# Gelsolin-like domain versus a nanobody: which side chains matter, edit by edit

The target is a gelsolin-like domain-containing protein from Protostomia.

Target sequence: MNRVDPAFARVDAKRAGFYVWRIENMQVVPIAKEFYGEFFRGDSYIVLSIKDVRGLDSHVHFWLGNDTSQDEAGVAAYKSVELDDLLGGSPVEHREVEGHESRRFLGYFPNGIK

Starting nanobody (the first template), numbered sequentially along the chain: QVQLVESGGGLVQAGGSLRLSCAASGFTSDFVLVHWYRQAPGKEREWVAAILLSSGNTHYADSVKGRFTISRDNAKNTVYLQMNSLKPEDTAVYYCNVEEFPPGEPGKRYWGQGTQVTVSS

Predicted structure:
């Protein structure tokens, strides 16, 4: 049986949405929405943005804290690819590094990131 | 310009072994993830294994864990997939896929042409 990470089971690829996961002990873990925008430098995160303005526009970002391990960074990267594949390969993937985040990524958090 | 060349496919009996190669060069980033995917006739493309070139960290689909090993040879700019204990279910076209993540730019994905692996019972 071909399995997709259960952490991604809630994703609706056909509807606008915004999702954040953290890499905990090499596992992808969903974050409660009240904690969106709180990024710890010792961790890695995956962020999925699906917008439906003139058709679906999907972006997957993996965010790497400055103190995250190479093992966690690797998990964040390849799980981001797994999520991209789950969505049919249409998302654009982005690497985000603490302190050097892209404008698009920062724009998801109107009150900034912590 | 990124260049990808797969090789090593062929016909092999069940229980046998093959080693696939992906010669990959021309990247502009130091964060590069190399994957193997496979696609059997009438099925969707399936992820098989990945290696992060900077660290050497590897990851495997459950269906191949313990049988397949992905590795790299940085001197030859080549990534290998060692396939042991092959089963007829492993029959597919195998694709090398490279994804690079330049700082401040979207990631870029590059696909090889594929190499056929056929496992006879």
């Amino acid at each position: 049986m071909n399995r997709v990470d259960p952490a991604f089971a809630r994703v609706d690829a056909k509807r606008a949405g915004f999702y954040v996961w953290r890499i905990e002990n090499m596992q992808v873990v969903p974050i409660a929405k009240e904690f969106y925008g709180e990024f710890f430098r010792g961790d890695s995160y995956i962020v999925l943005s699906i917008k439906d303005v003139r058709g679906l526009d999907s972006h997957v970002h993996f965010w790497l804290g400055n103190d995250t391990s190479q093992d966690e960074a690797g998990v964040a990267a390849y799980k981001s690819v797994e999520l991209d594949d789950l969505l049919g390969g249409s998302p654009v993937e982005h690497r985000e590094v603490e302190g050097h985040e892209s404008r698009r990524f920062l724009g998801y958090f109107p009150n900034g990131i912590k | 310009q990124v260049q990808l060349v797969e090789s090593g496919g062929g016909l092999v009996q069940a229980g046998g072994s093959l080693r696939l190669s992906c010669a990959a060069s021309g990247f502009t980033s130091d964060f590069v993830l190399v994957h193997w995917y496979r696609q059997a006739p009438g099925k969707e493309r399936e992820w098989v294994a990945a290696i992060l070139l900077s660290s050497g960290n590897t990851h495997y689909a459950d269906s191949v864990k313990g049988r397949f090993t992905i590795s790299r040879d940085n001197a030859k700019n080549t990534v290998y997939l060692q396939m042991n204990s092959l089963k007829p279910e492993d029959t597919a076209v195998y694709y090398c896929n490279v994804e690079e993540f330049p700082p401040g730019e979207p990631g870029k994905r590059y696909w090889g042409q594929g190499t056929q692996v056929t496992v006879s019972s």

Everything below, structures and binding effects alike, comes from computation, not measurement, and would need experiments to confirm it.

## CDR1 and its neighbors, facing Phe62 and Arg95

Trial 1 made two edits: Phe31Ser in CDR1 and Arg109Ser in CDR3. The variant carrying both was predicted to bind the target much more weakly than the template, so the template stayed. In the template, Phe31 lay against the target's Phe62, Leu64, Ala77 and Arg95, while Arg109 formed salt bridges with the target's Asp84 and Asp85. The model could not place either serine with confidence. Serine is small and uncharged, so it probably could replace neither the aromatic surface nor the positive charge, though the trial doesn't separate the two losses.

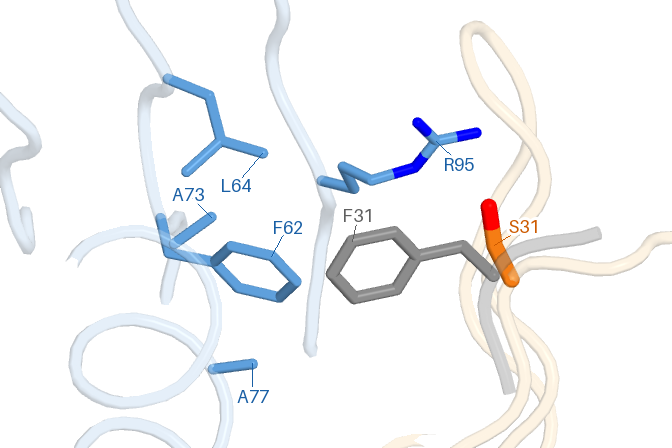
Phe31Ser, with the old side chain in gray, the new one in orange and target residues Phe62, Leu64, Ala73, Ala77 and Arg95 in blue, laid onto the earlier design's pose. Each close-up shows one of several predicted models, with close polar atoms joined by dashes; a bond that most other predictions lack is treated as absent in the text.

Trial 2 made three edits: Asp30Gln and Phe31Tyr in CDR1, and Asn57Ser in CDR2. With all three in place, predicted binding fell sharply, and the template was kept. Asp30 had sat at the edge of contact with the target's Arg95. Asn57 had hydrogen-bonded to Asp71 and to the backbone of Gln70, both on a target helix. None of the new side chains had a reliable position. Losing Asp30's negative charge near Arg95 may have hurt, but any of the three edits could be responsible.

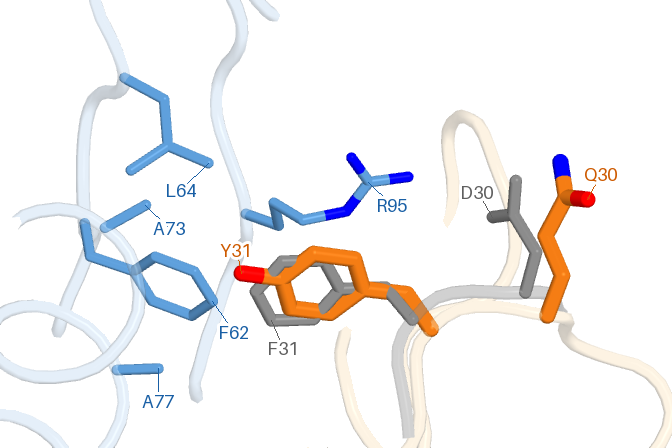
Phe31Tyr and Asp30Gln, shown with target residues Phe62, Leu64, Ala73, Ala77 and Arg95.

Trial 3 made three edits: Phe31Met in CDR1, with Glu99Tyr and Phe101Asp in CDR3. The triple variant's predicted affinity for the target dropped by a large margin, and the template was unchanged. Phe101 had packed against the target's Phe62, Glu93 and Arg95, and its backbone had hydrogen-bonded to Arg95. Glu99 had been an acid close to two target acids, Asp84 and Glu93. The new contacts could not be read with any certainty. Phe101Asp swapped an aromatic ring for a charged group beside Phe62, a plausible source of trouble, though not one this trial isolates.

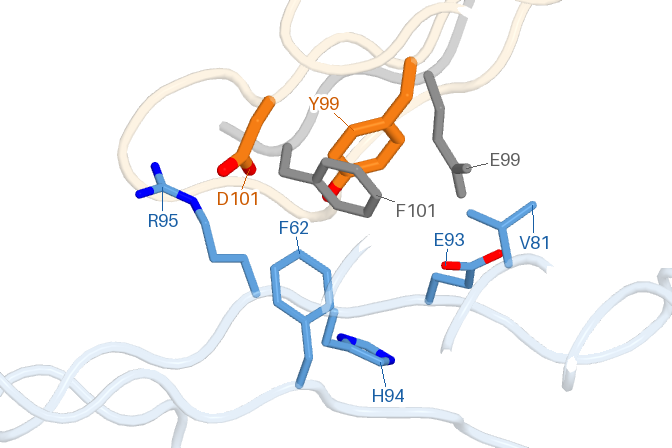
Phe101Asp and Glu99Tyr, laid onto the earlier design's pose, with target residues Phe62, Val81, Glu93, His94 and Arg95.

Trial 4 made two edits: Phe31Tyr in CDR1 and Pro106Arg in CDR3. Predicted binding to the target after this pair was reduced, and the template carried on as before. Here the contacts were readable. Tyr31 kept Phe62, Leu64 and Arg95 but lost Ala77. Arg106 kept Val92 but lost His94, and the unedited Leu33 lost Tyr78. Tyrosine's added hydroxyl may suit this largely nonpolar patch less well than phenylalanine, but Pro106Arg could account for some or all of the drop.

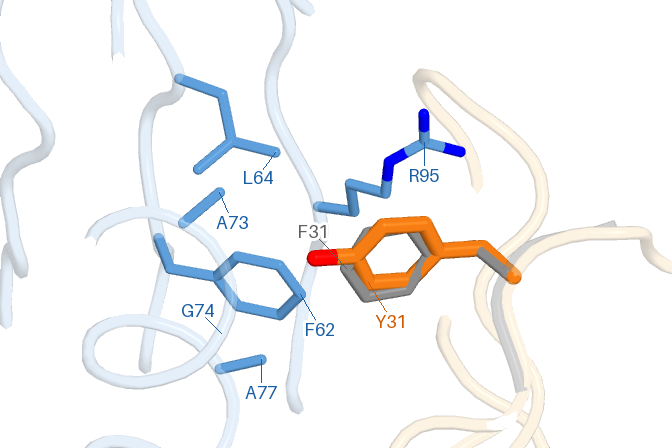
Phe31Tyr, shown with target residues Phe62, Leu64, Ala73, Gly74, Ala77 and Arg95.

Trial 5 made three edits: His59Arg in CDR2, with Pro102Ser and Arg109Gly in CDR3. Taken together, they appeared strongly to disfavor binding in the prediction, and the template was retained. His59 had packed against Val75 and Tyr78 on the target helix, Pro102 had only grazed Arg95, and Arg109 had held its salt bridges to Asp84 and Asp85. No dependable pose came back for the replacements. Glycine has no side chain with which to keep that charge pairing, which probably mattered, but His59Arg and Pro102Ser remain possible contributors.

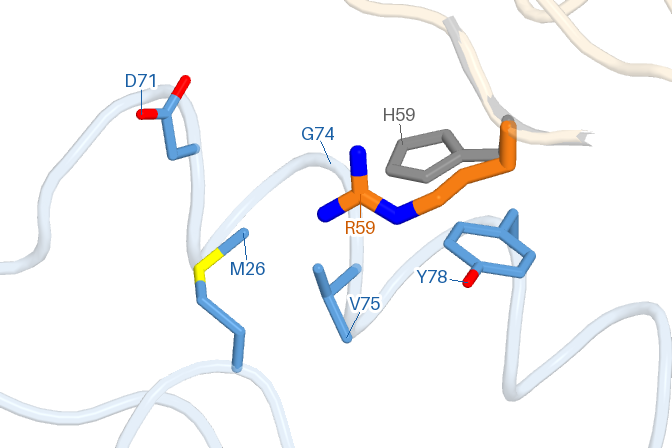
His59Arg, laid onto the earlier design's pose, with target residues Met26, Asp71, Gly74, Val75 and Tyr78.

Trial 6 made three edits: Phe31Gln and Leu33Met in CDR1, and Pro106Asp in CDR3. This variant was predicted to bind far more weakly than the template, which therefore stood. Leu33 had packed on the target's Ala77 and Tyr78, next to the patch covered by Phe31, and Pro106 had rested on Val92 and His94. The model gave no trustworthy placement for the new residues. Two of the edits put polar or charged groups where nonpolar ones had been, a likely penalty that can't be assigned to one position.

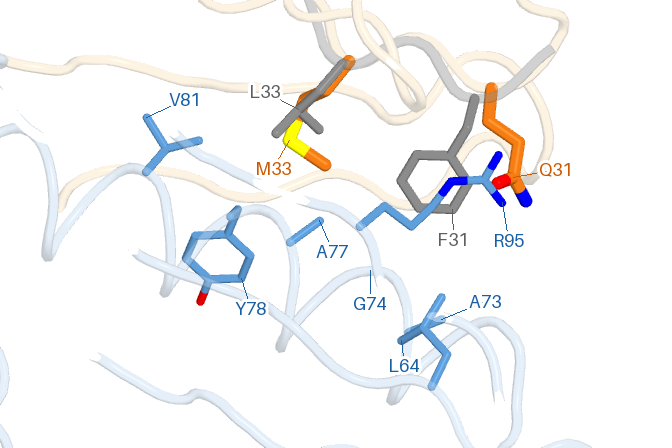
Phe31Gln and Leu33Met, laid onto the earlier design's pose, with target residues Leu64, Ala73, Gly74, Ala77, Tyr78, Val81 and Arg95.

## The end of CDR3, beside Asp84 and Glu93

Trial 7 made two edits, both in CDR3: Gly107Ala and Arg109Lys. With these in place, predicted binding rose, and the pair became part of the template. Ala107 kept the backbone-to-backbone hydrogen bond with the target's Glu93 and added side-chain packing against it. Lys109 kept the positive charge, pairing with Asp84 and Glu93 instead of Asp84 and Asp85. His59 lost its contact with Val75. The extra methyl and the preserved charge both fit the gain, but the trial doesn't say how much each contributed.

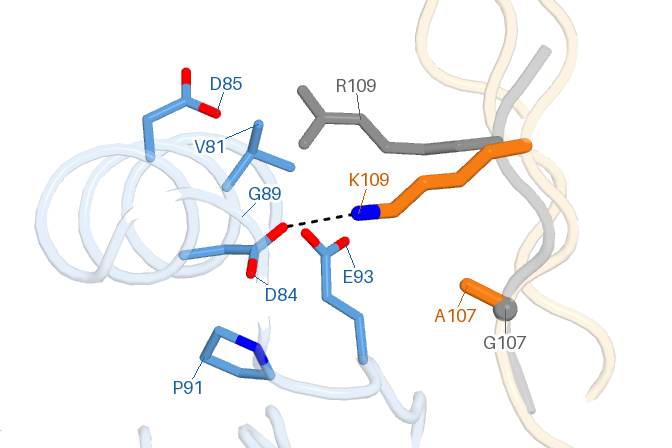
Arg109Lys and Gly107Ala, shown with target residues Val81, Asp84, Asp85, Gly89, Pro91 and Glu93.

Trial 8 made two edits: Leu33Tyr in CDR1 and Pro102Tyr in CDR3. The variant's predicted affinity decreased severely, and the template from trial 7 was kept. Leu33 had been packed against the target's Ala77 and Tyr78, and Pro102 had sat at the margin near Arg95. Neither tyrosine could be positioned confidently. Tyrosine is much bulkier than leucine and may not fit at position 33, but the contacts can't confirm that or rule out Pro102Tyr as the cause.

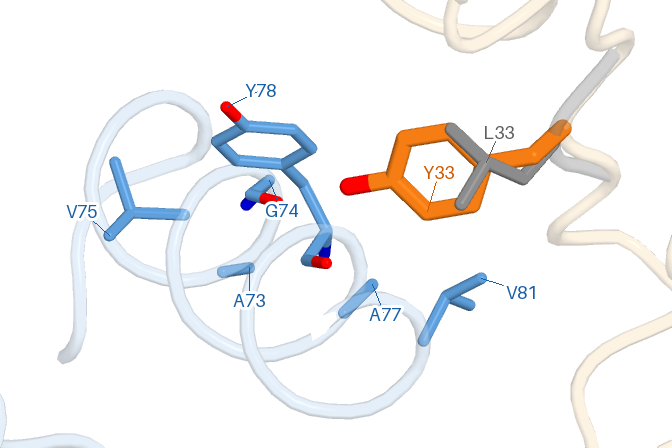
Leu33Tyr, laid onto the earlier design's pose, with target residues Ala73, Gly74, Val75, Ala77, Tyr78 and Val81.

Trial 9 made three edits: Phe31Asn in CDR1, Asn57Asp in CDR2 and Phe101Ile in CDR3. Predicted binding after the three was greatly reduced, and the template did not change. Both phenylalanines had been packed on Phe62 and Arg95, while Asn57 had hydrogen-bonded to Asp71. The model did not settle on a reliable interface for the variant. Asn57Asp set a negative charge near the target's own Asp71, so repulsion is one reasonable suspicion among three altered positions.

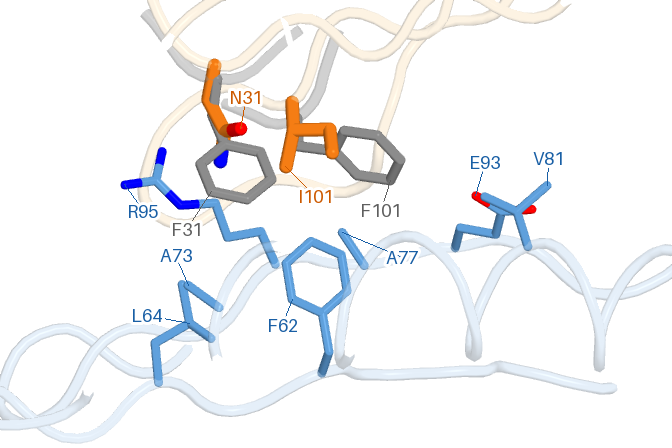
Phe101Ile and Phe31Asn, laid onto the earlier design's pose, with target residues Phe62, Leu64, Ala73, Ala77, Val81, Glu93 and Arg95.

Trial 10 made three edits: Phe31Ala in CDR1, with Glu99Val and Ala107Arg in CDR3. As a set they appeared strongly to disfavor binding, again by prediction, and the template held. Glu99 had been a like charge near the target's Glu93, and Ala107 had both packed on Glu93 and hydrogen-bonded to it through the backbone. The replacement contacts were too uncertain to interpret. Alanine offers far less surface than phenylalanine at position 31, which may explain part of the loss.

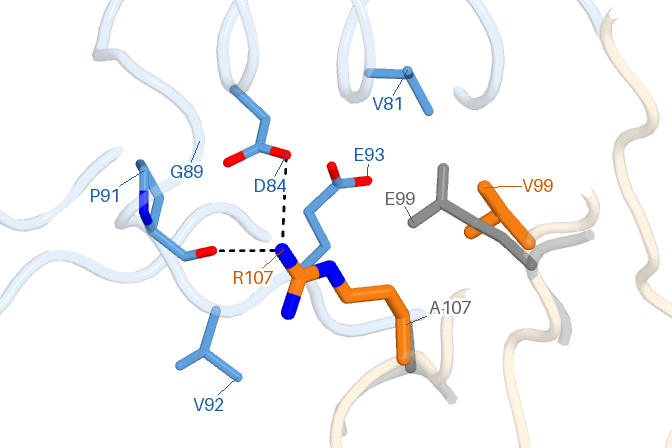
Ala107Arg and Glu99Val, shown with target residues Val81, Asp84, Gly89, Pro91, Val92 and Glu93.

## Along CDR3, from Val81 to Val97

Trial 11 made two edits in CDR3: Phe101Met and Glu105Gly. The result was predicted to be a weaker binder than the template, which remained in use. Met101 kept Phe62 and the backbone hydrogen bond to Arg95 but no longer packed on Arg95. Gly105 stayed at the fringe of the interface. Nearby, Phe31 lost Ala73, and Pro106 lost both Val92 and His94. Glycine's flexibility may have loosened the loop around Pro106, but Phe101Met is an equally open explanation.

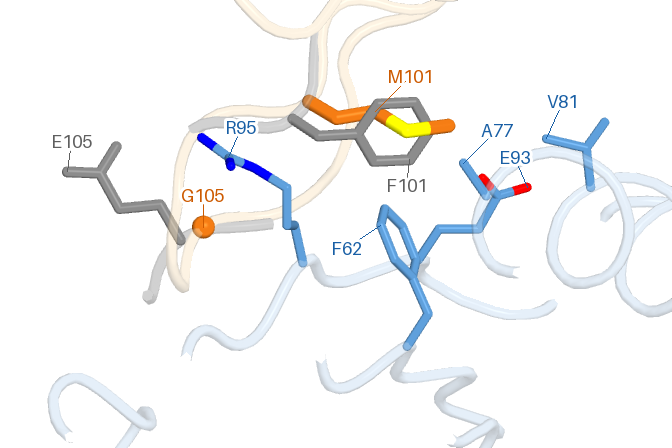
Phe101Met and Glu105Gly, shown with target residues Phe62, Ala77, Val81, Glu93 and Arg95.

Trial 12 made two edits in CDR3: Glu99Gln and Pro103Val. With both present, predicted binding improved, and they were carried forward. Glu99 had been an acid near the target's Glu93, whereas Gln99 was neutral and packed on Val81. Val103 turned Pro103's marginal approach to Arg95 and Val97 into real packing. Lys109 lost its salt bridge with Glu93. Removing the like charge probably helped, as may the new valine contacts, and the two effects are not separated.

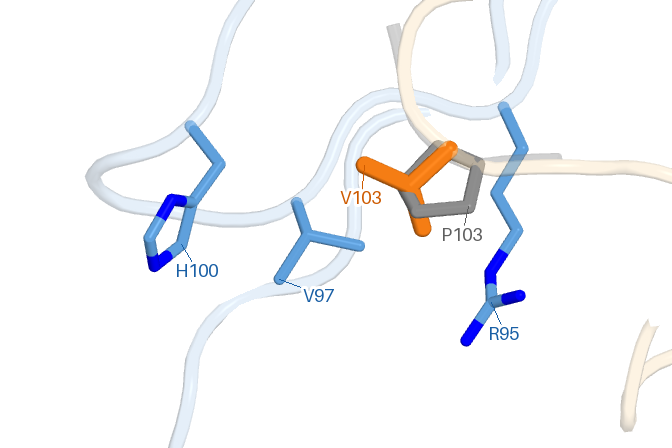
Pro103Val, shown with target residues Arg95, Val97 and His100.

Trial 13 made three edits in CDR3: Gln99His, Glu100Asp and Lys108Tyr. The predicted affinity increased, and all three joined the template. His99 kept the packing on Val81 and added a hydrogen bond to Glu93. The unedited Lys109 gained a hydrogen bond to the backbone of Pro91 and packing on Glu93. Positions 100 and 108 had no steady contact with the target before or after. The new bond to Glu93 is a plausible benefit, but the contacts don't show what the other two edits contributed.

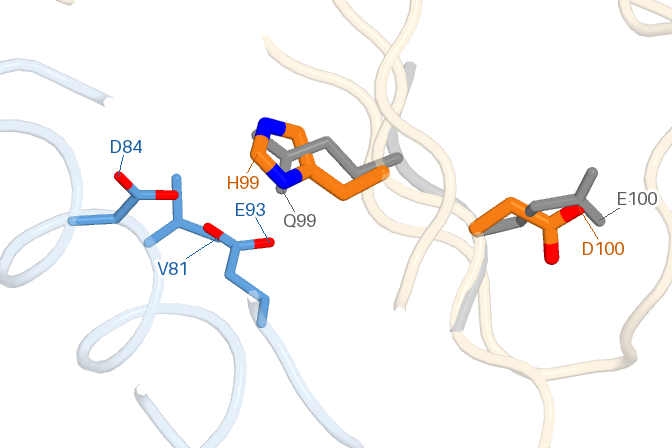
Gln99His and Glu100Asp, shown with target residues Val81, Asp84 and Glu93.

## CDR2 and CDR3, across helix and strand

Trial 14 made two edits: Leu52Val in CDR2 and Phe101Ile in CDR3. Predicted binding was reduced, and the template stayed with trial 13's version. Ile101 kept Phe62, Arg95 and the backbone hydrogen bond but lost Glu93. Val52 remained peripheral, near Gly74 and Tyr78. The backbone of Ser54 gained a hydrogen bond to Gln70, while Asn57 lost its own to Asp71. Isoleucine's smaller, non-aromatic side chain may cover this patch less well, though Leu52Val can't be excluded.

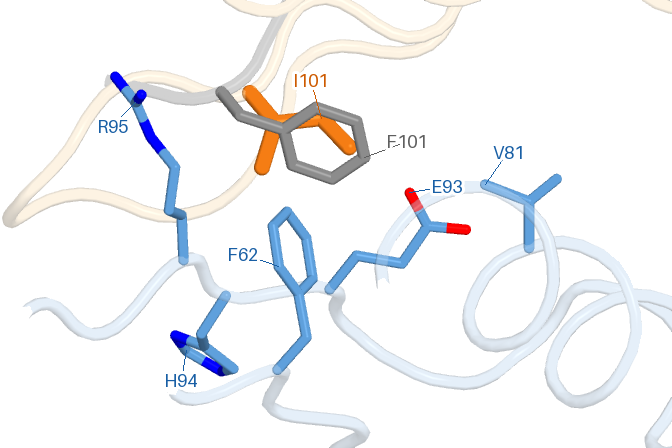
Phe101Ile, shown with target residues Phe62, Val81, Glu93, His94 and Arg95.

Trial 15 made two edits: Leu52Tyr in CDR2 and Pro106His in CDR3. Together they appeared roughly binding-neutral in the prediction, and they were not adopted. Tyr52 packed on Gly74, which Leu52 had only skimmed, while His106 kept Val92 but gave up His94. One contact gained and one lost would fit a level result, but the trial can't show whether the edits truly offset each other.

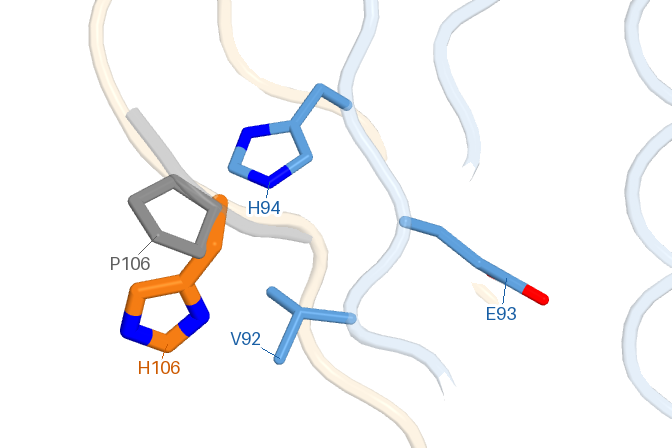
Pro106His, shown with target residues Val92, Glu93 and His94.

Trial 16 made three edits in CDR3: His99Arg, Phe101Leu and Val103Met. The variant was predicted to bind less strongly than the template, which was left as it was. Arg99 formed salt bridges with Asp84, Asp85 and Glu93, and Gly104 gained a backbone-to-backbone hydrogen bond with Arg95. Against that, Leu101 lost its packing on Glu93 and Arg95, Met103 exchanged Arg95 for His100, Phe31 lost Ala73, and Tyr37 lost a hydrogen bond to Arg3. The added charge pairs evidently did not make up for the rest, perhaps because leucine covers less surface than phenylalanine.

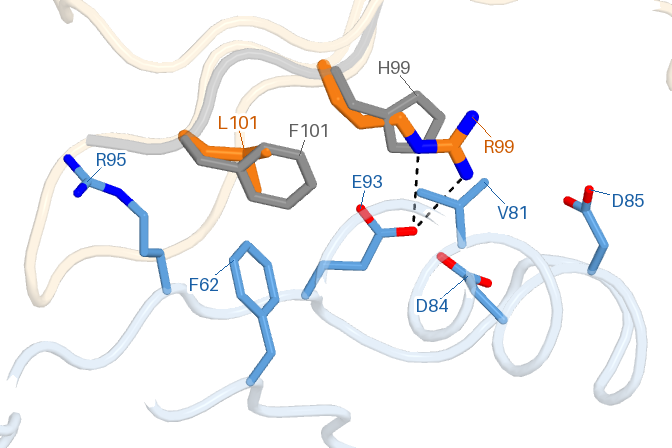
His99Arg and Phe101Leu, shown with target residues Phe62, Val81, Asp84, Asp85, Glu93 and Arg95.

Trial 17 made three edits in CDR3: His99Asp, Asp100Glu and Lys109Arg. With them in place, predicted binding fell, and the template was retained. Asp99 lost the hydrogen bond to Glu93 and barely reached Val81. Arg109 paired with Asp85 instead of Asp84 and lost its contacts with Pro91 and Glu93. Asn57 gained packing on Asp71, while Ala50 lost Tyr78. An acid at position 99 again faced an acidic part of the target, a likely handicap, though Lys109Arg changed contacts too.

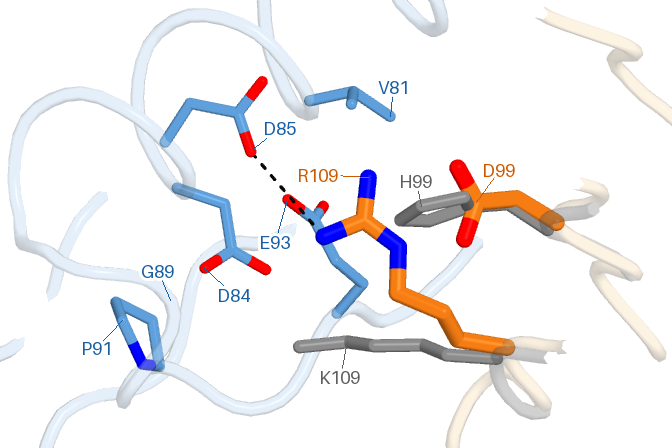
Lys109Arg and His99Asp, shown with target residues Val81, Asp84, Asp85, Gly89, Pro91 and Glu93.

Trial 18 made two edits: Phe31Leu in CDR1 and Phe101Ile in CDR3. The double variant's predicted affinity decreased, and the template was not replaced. Leu31 kept Phe62, Ala77 and Arg95 but lost Ala73. Ile101 again lost Glu93 while keeping its other contacts, and Asn57 lost its hydrogen bond to Asp71. Both edits removed an aromatic ring, which may be why the patch was covered less fully, but their shares can't be divided.

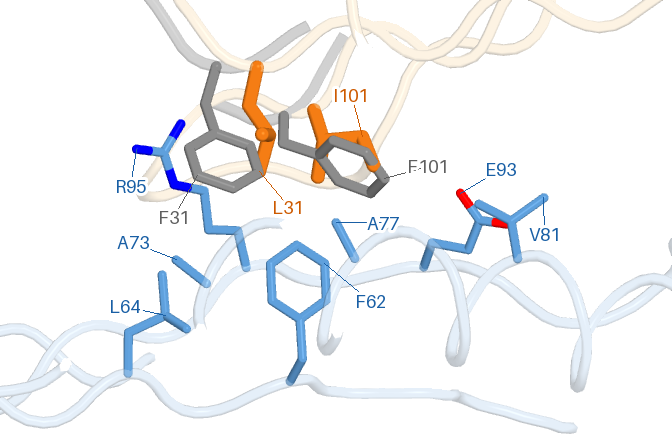
Phe31Leu and Phe101Ile, shown with target residues Phe62, Leu64, Ala73, Ala77, Val81, Glu93 and Arg95.

The best design overall was therefore the template from trial 13, which combines the edits of trials 7, 12 and 13. Its binding is predicted to be far stronger than the starting nanobody's.

Best design: QVQLVESGGGLVQAGGSLRLSCAASGFTSDFVLVHWYRQAPGKEREWVAAILLSSGNTHYADSVKGRFTISRDNAKNTVYLQMNSLKPEDTAVYYCNVHDFPVGEPAYKYWGQGTQVTVSS

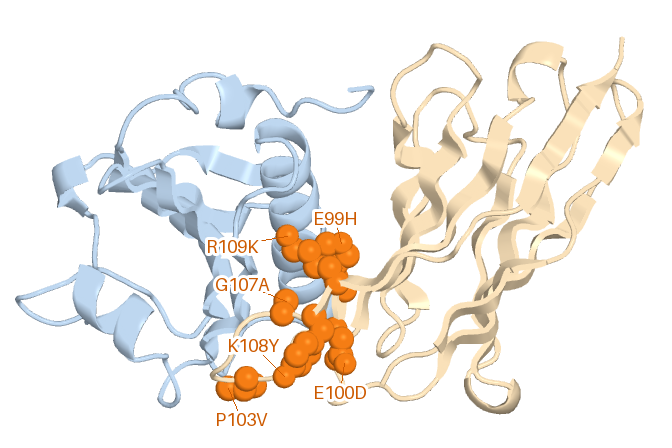
The whole final complex, with the target in pale blue, the binder in pale orange and the side chains that differ from the start as orange spheres.

## What this target wants from a binder

The predictions favor large aromatic side chains at positions 31 and 101, over the target's Phe62 and Arg95, with phenylalanine the best seen at both. Every replacement tried at either one came with a weaker prediction, including tyrosine, methionine and leucine at 31, and isoleucine, methionine and leucine at 101. Other edits were always present, so the pattern is suggestive, not proven.

Position 109 seems to need a positive charge facing Asp84 and its acidic neighbors. Serine and glycine there accompanied large predicted losses. Lysine is in the best design, though its advantage over arginine was never isolated.

At position 99, near Val81 and Glu93, the predictions favor a neutral or hydrogen-bonding side chain: glutamine and then histidine arrived with gains. Aspartate accompanied a loss, and arginine did too, despite its salt bridges. Alanine at 107 and valine at 103 add modest packing and also came in with gains.

Leu33, Asn57 and His59 are best left alone on this evidence, since every set of edits that changed one of them fared much worse in the predictions. Pro106 tolerated histidine, while sets with arginine or aspartate there lost ground.

The things to avoid are small or polar replacements in the aromatic patch, extra acids facing Asp71 or Glu93, and the assumption that more salt bridges must raise the predicted affinity.